Designing a minibinder for an AbiEi family antitoxin domain

A leucine in a proline-rich loop marks this site on the target, a type IV toxin-antitoxin system AbiEi family antitoxin domain-containing protein from Thermoleophilia. Around that loop sits the starting design, a three-helix minibinder of 67 residues. All structures and binding effects here are computed predictions, and none comes from an experiment.

Target sequence: MPGFRYTQLAERAAETFGYLTGEDARDLGVPMGTLNALARRGQLERVDHGTYRVPLIPPNRLDPYMLATLWPDRRGRISHESALDLYGISDVNPDKIHITVPAGYRTHREIPPLYVLHREDLQPTDQDSFEGVPVVTATKAIRQAHEQRLRRSLVEQAIDEAARGGWLRRREATQLRAELLGEPVA

Starting binder: SKEERIKAIKEYIAETADKIPEMTAKEFYAFQIRLFKKALKNYNSSRTTSYLRYFLSRFERKKAALQ

The leucine is target L56, flanked by P55, I57, P58 and P59. Binder helix 1 lies against this loop and the target helix carrying Y6, E11 and E15. Helix 2 follows the prolines, while helix 3 stretches from target P64 to E45. Each variant below alters the working design, meaning the best binder so far, and every change refers to a binder residue.

1. K62Y makes the modelled interaction much weaker. Binder K62, on helix 3, forms a salt bridge with target E45, and with tyrosine in its place the binder cannot be positioned reliably. Losing the positive charge opposite a carboxylate is a plausible cause. The starting binder remains the working design.

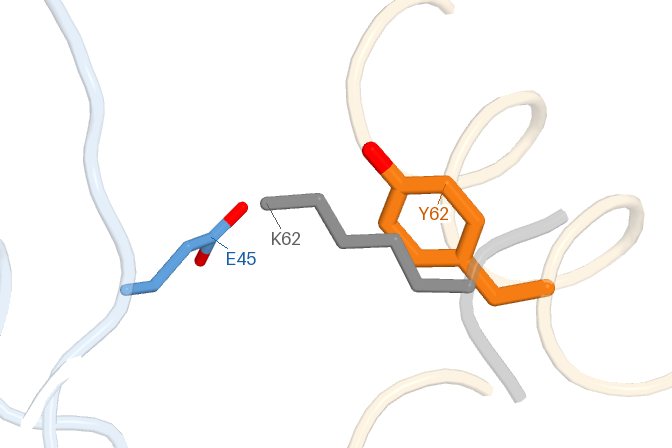
K62Y beside target E45, with the old side chain in gray, the new one in orange and target residues in blue. In every panel, a dashed line is a polar contact in that particular model; a bond that most other predictions lack is treated as absent in the text.

2. With Y51F, the modelled interface improves. Binder Y51, on helix 3, rests against target D63, P64 and L67 and hydrogen bonds to target Y19. Phenylalanine keeps the packing and gives up the hydrogen bond. The ring therefore seems to be the useful part, and the hydroxyl may not repay the cost of removing it from water. F51 enters the working design.

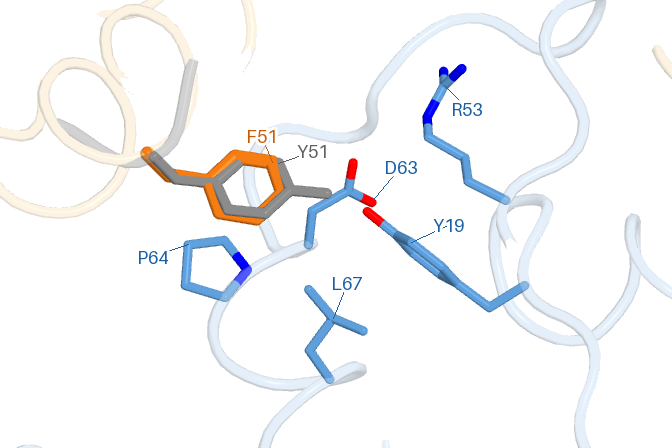
Y51F among target Y19, R53, D63, P64 and L67.

3. Q32D + F59L is predicted to destabilize the complex greatly. On helix 2, binder Q32 hydrogen bonds to target R53. Aspartate turns this into a salt bridge and adds a hydrogen bond to the target L56 backbone, but it also brings a negative charge close to target E45. On helix 3, L59 contacts E45 as the larger F59 does. Repulsion may outweigh the new bonds, although the loss of the ring could also matter. Neither change is kept.

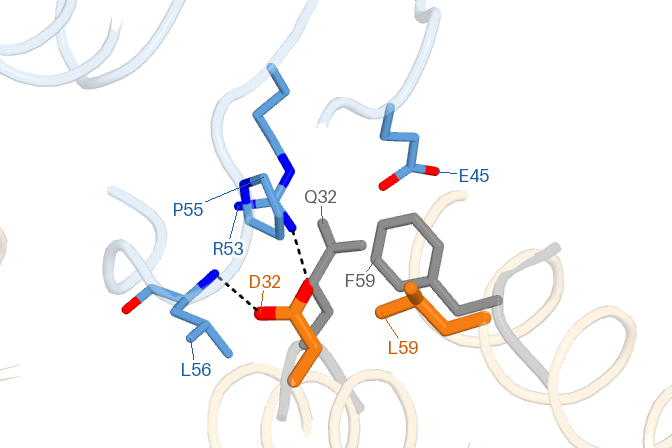
Q32D + F59L with target E45, R53, P55 and L56.

4. Under R5F + T48S, the modelled interface deteriorates sharply. In the working design, R5 on helix 1 only grazes target N60, whereas T48 on helix 3 lies against target R61 and hydrogen bonds to its backbone. The variant swaps a charge for an aromatic ring and removes the threonine's methyl group. Its placement is too uncertain to show which does the harm, and both are dropped.

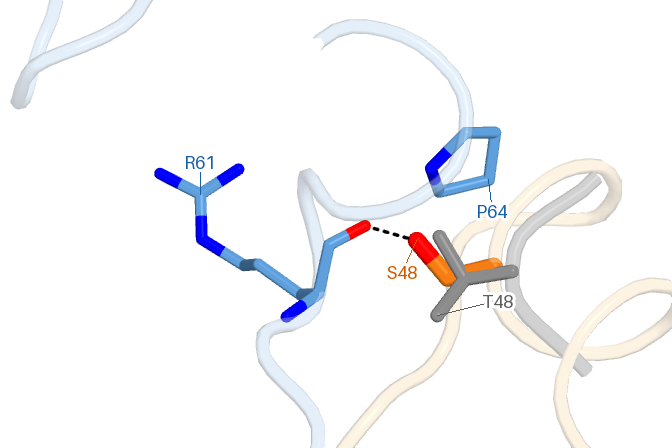
T48S near target R61 and P64.

5. K62Y, now made in the design carrying F51, again leaves the modelled interaction far weaker. This time the contacts can be read: the salt bridge to target E45 disappears, and tyrosine hardly reaches that residue. Elsewhere, binder Q32 gains a hydrogen bond to the target P55 backbone, and binder T16 loses contact with target L56. The same result in two backgrounds suggests that the charge pair is valuable, and K62 stays.

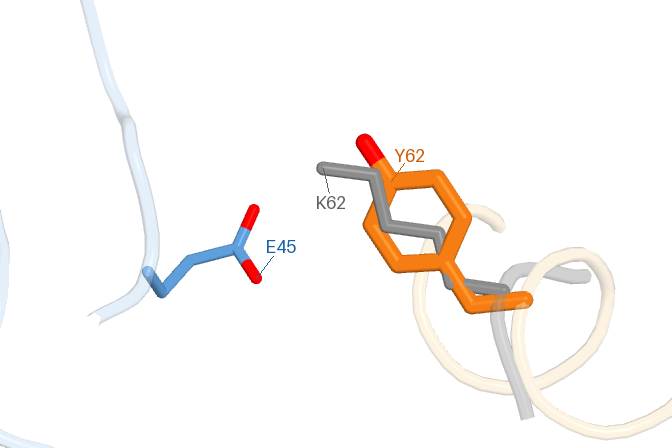
K62Y opposite target E45.

6. L35A + F51E brings a large predicted destabilization of the complex. Binder L35, on helix 2, covers target P58, and binder F51 covers target D63, P64 and L67. The variant yields no dependable bound structure. Alanine would be expected to leave the proline less covered, and glutamate would replace a nonpolar ring with a negative charge beside D63. Either could account for the result, and the working design is unchanged.

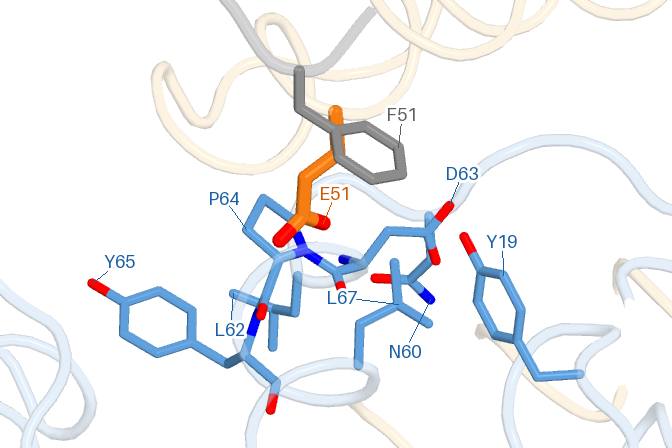
F51E, overlaid on the earlier design's pose, with target residues including Y19, D63, P64 and L67.

7. After I20V + F51I, the modelled interaction gets much weaker. Binder I20, on helix 1, sits against target Y6 and L56, and valine shortens it by one carbon. Isoleucine at 51 stays hydrophobic but offers target P64 and its neighbours a branched chain in place of a flat ring. With no trustworthy arrangement of the complex, this variant alone cannot separate the two effects. The pair is set aside.

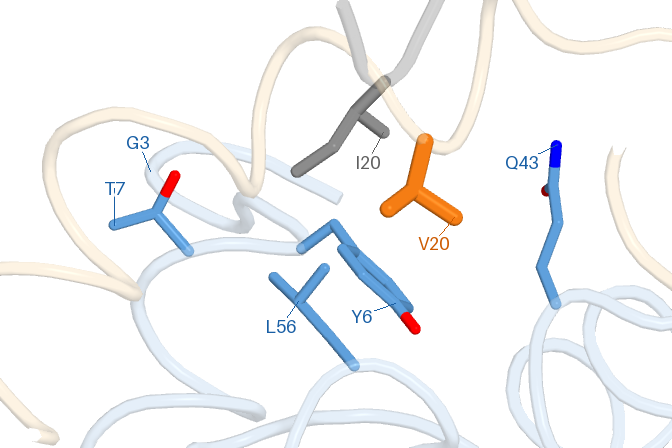
I20V surrounded by target G3, Y6, T7, Q43 and L56.

8. K10H + F28Y causes a marked deterioration of the modelled interface. Binder K10, on helix 1, touches target E11 and forms a salt bridge with E15; histidine hydrogen bonds to E11 but loses the bridge. Binder F28, on helix 2, meets target Q43, P55 and L56; tyrosine retains only P55 of these and hydrogen bonds to E45. Binder I20 also parts from target Y6. The new hydrogen bonds apparently fail to make up for the lost charge pair and packing, and neither change is retained.

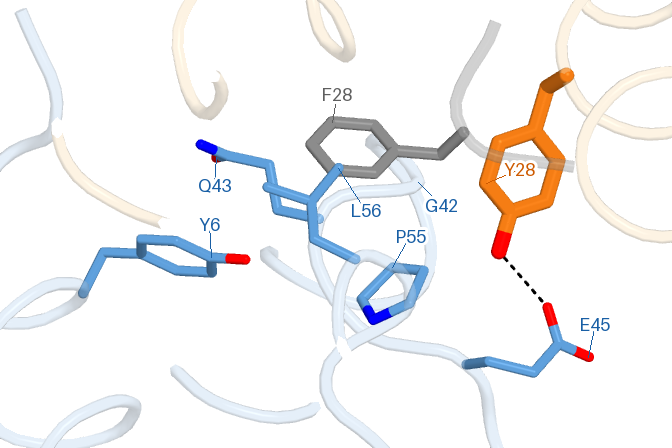
F28Y with target Y6, G42, Q43, E45, P55 and L56.

9. I6V + F28L is predicted to stabilize the complex. On helix 1, binder I6 leans on target E15, while the shorter valine only brushes A14 and E15. At binder position 28, leucine shifts the contacts from target Q43, P55 and L56 to G42 and Q43. Binder K10 also stops packing against target E11. These contacts do not readily explain the gain, and neither change can claim it alone. Both join the working design.

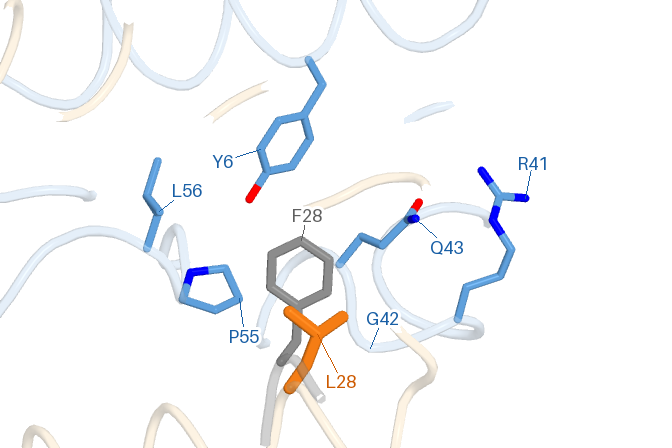
F28L with target Y6, R41, G42, Q43, P55 and L56.

10. With F36A + L52K, the modelled interaction weakens greatly. Binder F36 on helix 2 and L52 on helix 3 converge on target P59, and F36 also lies against target R53. No reliable binding geometry emerges for the variant. Removing a ring and introducing a charge probably spoils the nonpolar enclosure of the proline, though the share of each is unknown. F36 and L52 remain.

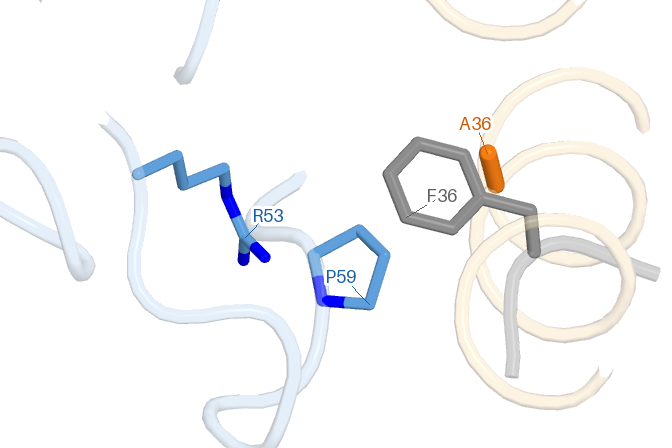
F36A next to target R53 and P59.

11. F36P + Y43F is predicted to be strongly destabilizing to the complex. Binder F36 again loses the ring that meets target R53 and P59. Binder Y43, in the loop before helix 3, contacts target N60 and R61 and hydrogen bonds to the P59 backbone. Phenylalanine has no hydroxyl to offer that backbone, and proline tends to disrupt a helix. Both explanations are inferences, since the variant's position on the target is uncertain. It is discarded.

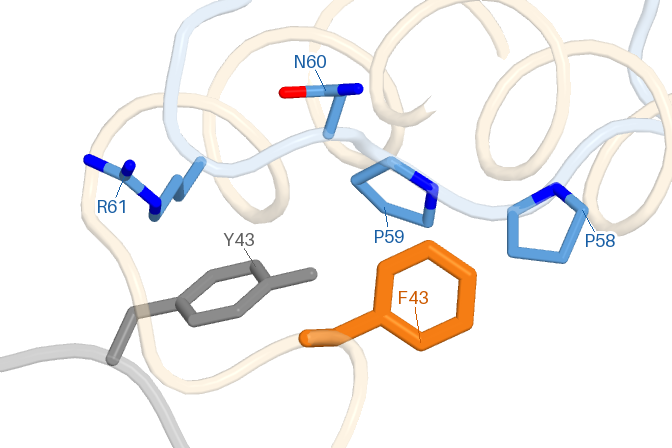
Y43F, overlaid on the earlier design's pose, beside target P58, P59, N60 and R61.

12. L28I + T48V leaves the modelled interaction about as strong as before. Isoleucine at binder position 28 keeps target Q43 and trades G42 for P55. Valine, similar in shape to threonine, still lies against target R61 but makes no hydrogen bond to its backbone. Elsewhere, binder R47 gains a salt bridge with target D85, while binder I9 loses target I57. The hydrogen bond at 48 thus appears dispensable here, although other shifts may compensate for it. The working design keeps L28 and T48.

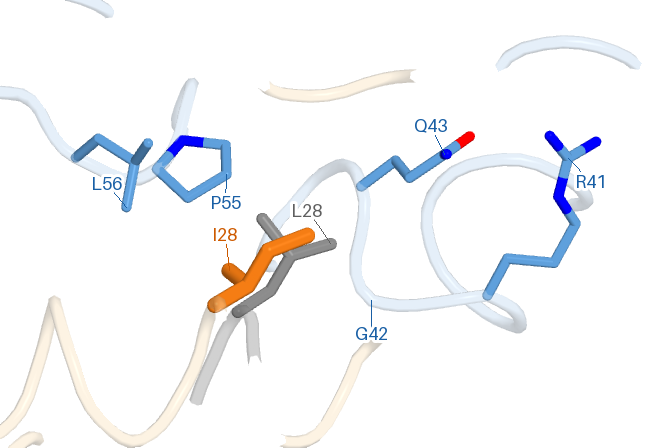
L28I facing target R41, G42, Q43, P55 and L56.

13. K2Q + A25K strengthens the modelled interaction. Binder K2, early in helix 1, touches target G132, and glutamine reaches E131 as well. On helix 2, A25 scarcely meets target R41 and G42, whereas the longer lysine lies along both and hydrogen bonds to the R40 backbone. Binder V6 and K10 also gain packing against the target helix, though a backbone hydrogen bond from binder I20 to target Q43 is lost. Wider coverage at the edges of the site may explain the benefit, and the changes are carried forward together.

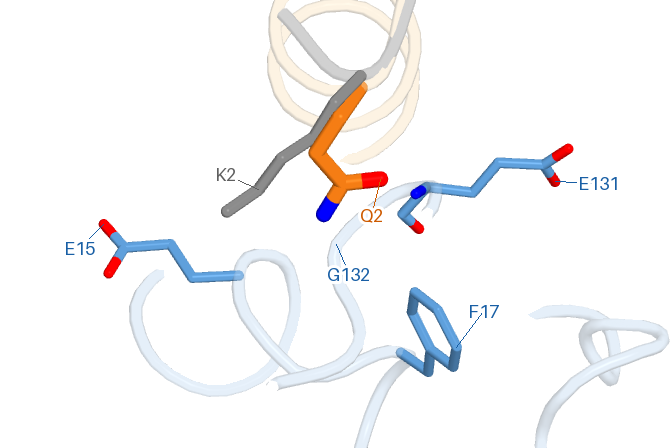
K2Q near target E15, F17, E131 and G132.

14. With F31Q + T48Y, the modelled interface deteriorates. Glutamine at 31, on helix 2, still contacts target L56, but presents a polar amide where phenylalanine offers a nonpolar ring. Tyrosine at 48 spreads across target P59, N60 and R61, and its hydrogen bond goes to the backbone of P59 instead of R61. Along helix 1, binder Y12, I13 and T16 gain contacts while Q2 and V6 lose theirs. A poorer match to L56 or the added bulk at 48 could be responsible. Neither change is adopted.

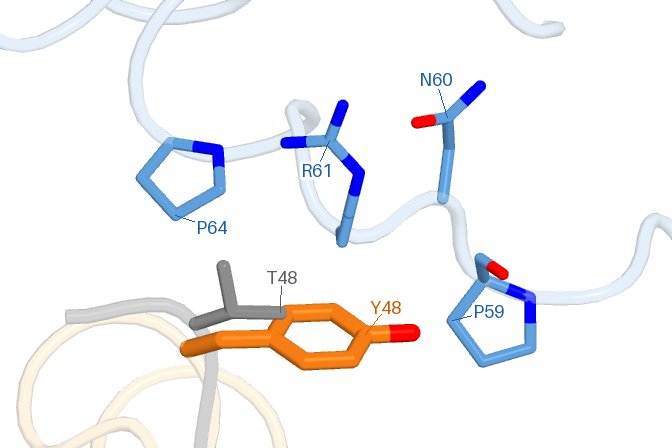
T48Y alongside target P59, N60, R61 and P64.

15. I20V + P21Q improves the modelled interface. Valine preserves the contacts of binder I20 with target Y6, Q43 and L56. Binder P21 only skims target Q43, while glutamine rests on target G3 and may suit helix 1 better than proline. Binder T16 regains target L56 and binder Q32 regains its hydrogen bond to target R53, although binder R58 loses its salt bridge with target E45. The tolerance of valine here points toward F51I as the problem in variant 7, though the backgrounds differ. Both changes are kept.

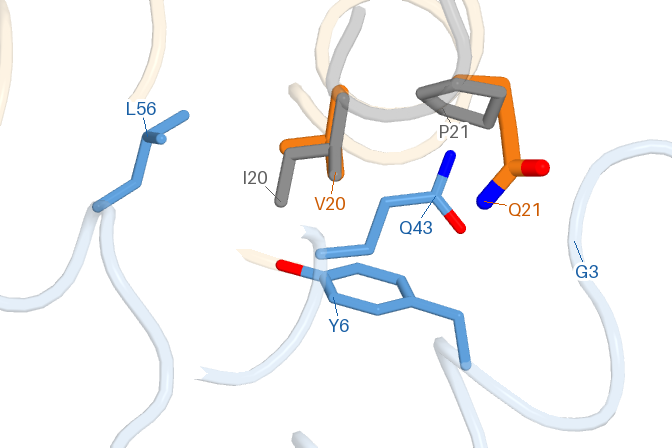
I20V + P21Q with target G3, Y6, Q43 and L56.

The best design overall carries K2Q + I6V + I20V + P21Q + A25K + F28L + Y51F. Its modelled interaction is far stronger than that of the starting binder, and its interface is predicted with confidence.

Final binder: SQEERVKAIKEYIAETADKVQEMTKKELYAFQIRLFKKALKNYNSSRTTSFLRYFLSRFERKKAALQ

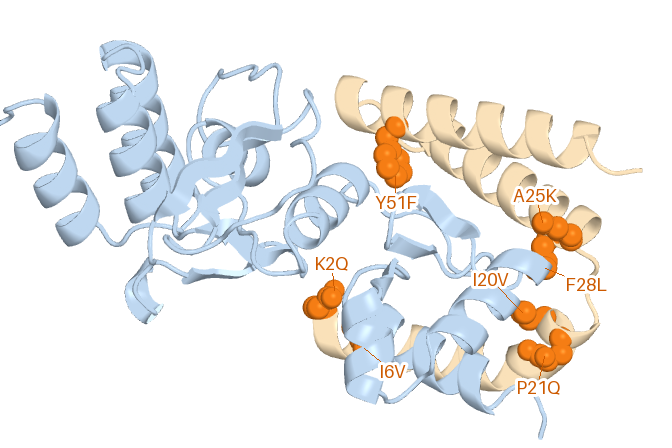
The whole final complex, with the target in pale blue, the binder in pale orange and side chains that differ from the start as orange spheres.

The predictions favor a binder that wraps the target loop from P55 to P59 in largely nonpolar side chains. Binder Y12, T16, V20, F31 and L35 surround target L56, binder I9 and I13 cover target I57, and binder F36, A39 and L52 enclose target P59. The tyrosines at 12 and 43 also hydrogen bond to the loop's backbone. Against target P64, phenylalanine is the best residue tried at 51. Moderate aliphatic side chains serve at 6, 20 and 28, and a compact threonine or valine fits at 48.

Around this core, the predictions favor long polar side chains: lysines at binder positions 62 and 10 facing target E45 and E15, lysine at 25 reaching the target R40 backbone, neutral glutamine at 32 between target R53 and E45, and glutamines at 2 and 21. Only the preferences at 51 and 62 rest on single changes, so the others are less certain. The predictions argue against giving up the lysine salt bridges, placing acidic residues near target E45 or D63, and trimming the cover of the loop to alanine or making it polar. They also show that an added hydrogen bond does not by itself ensure a stronger modelled interaction.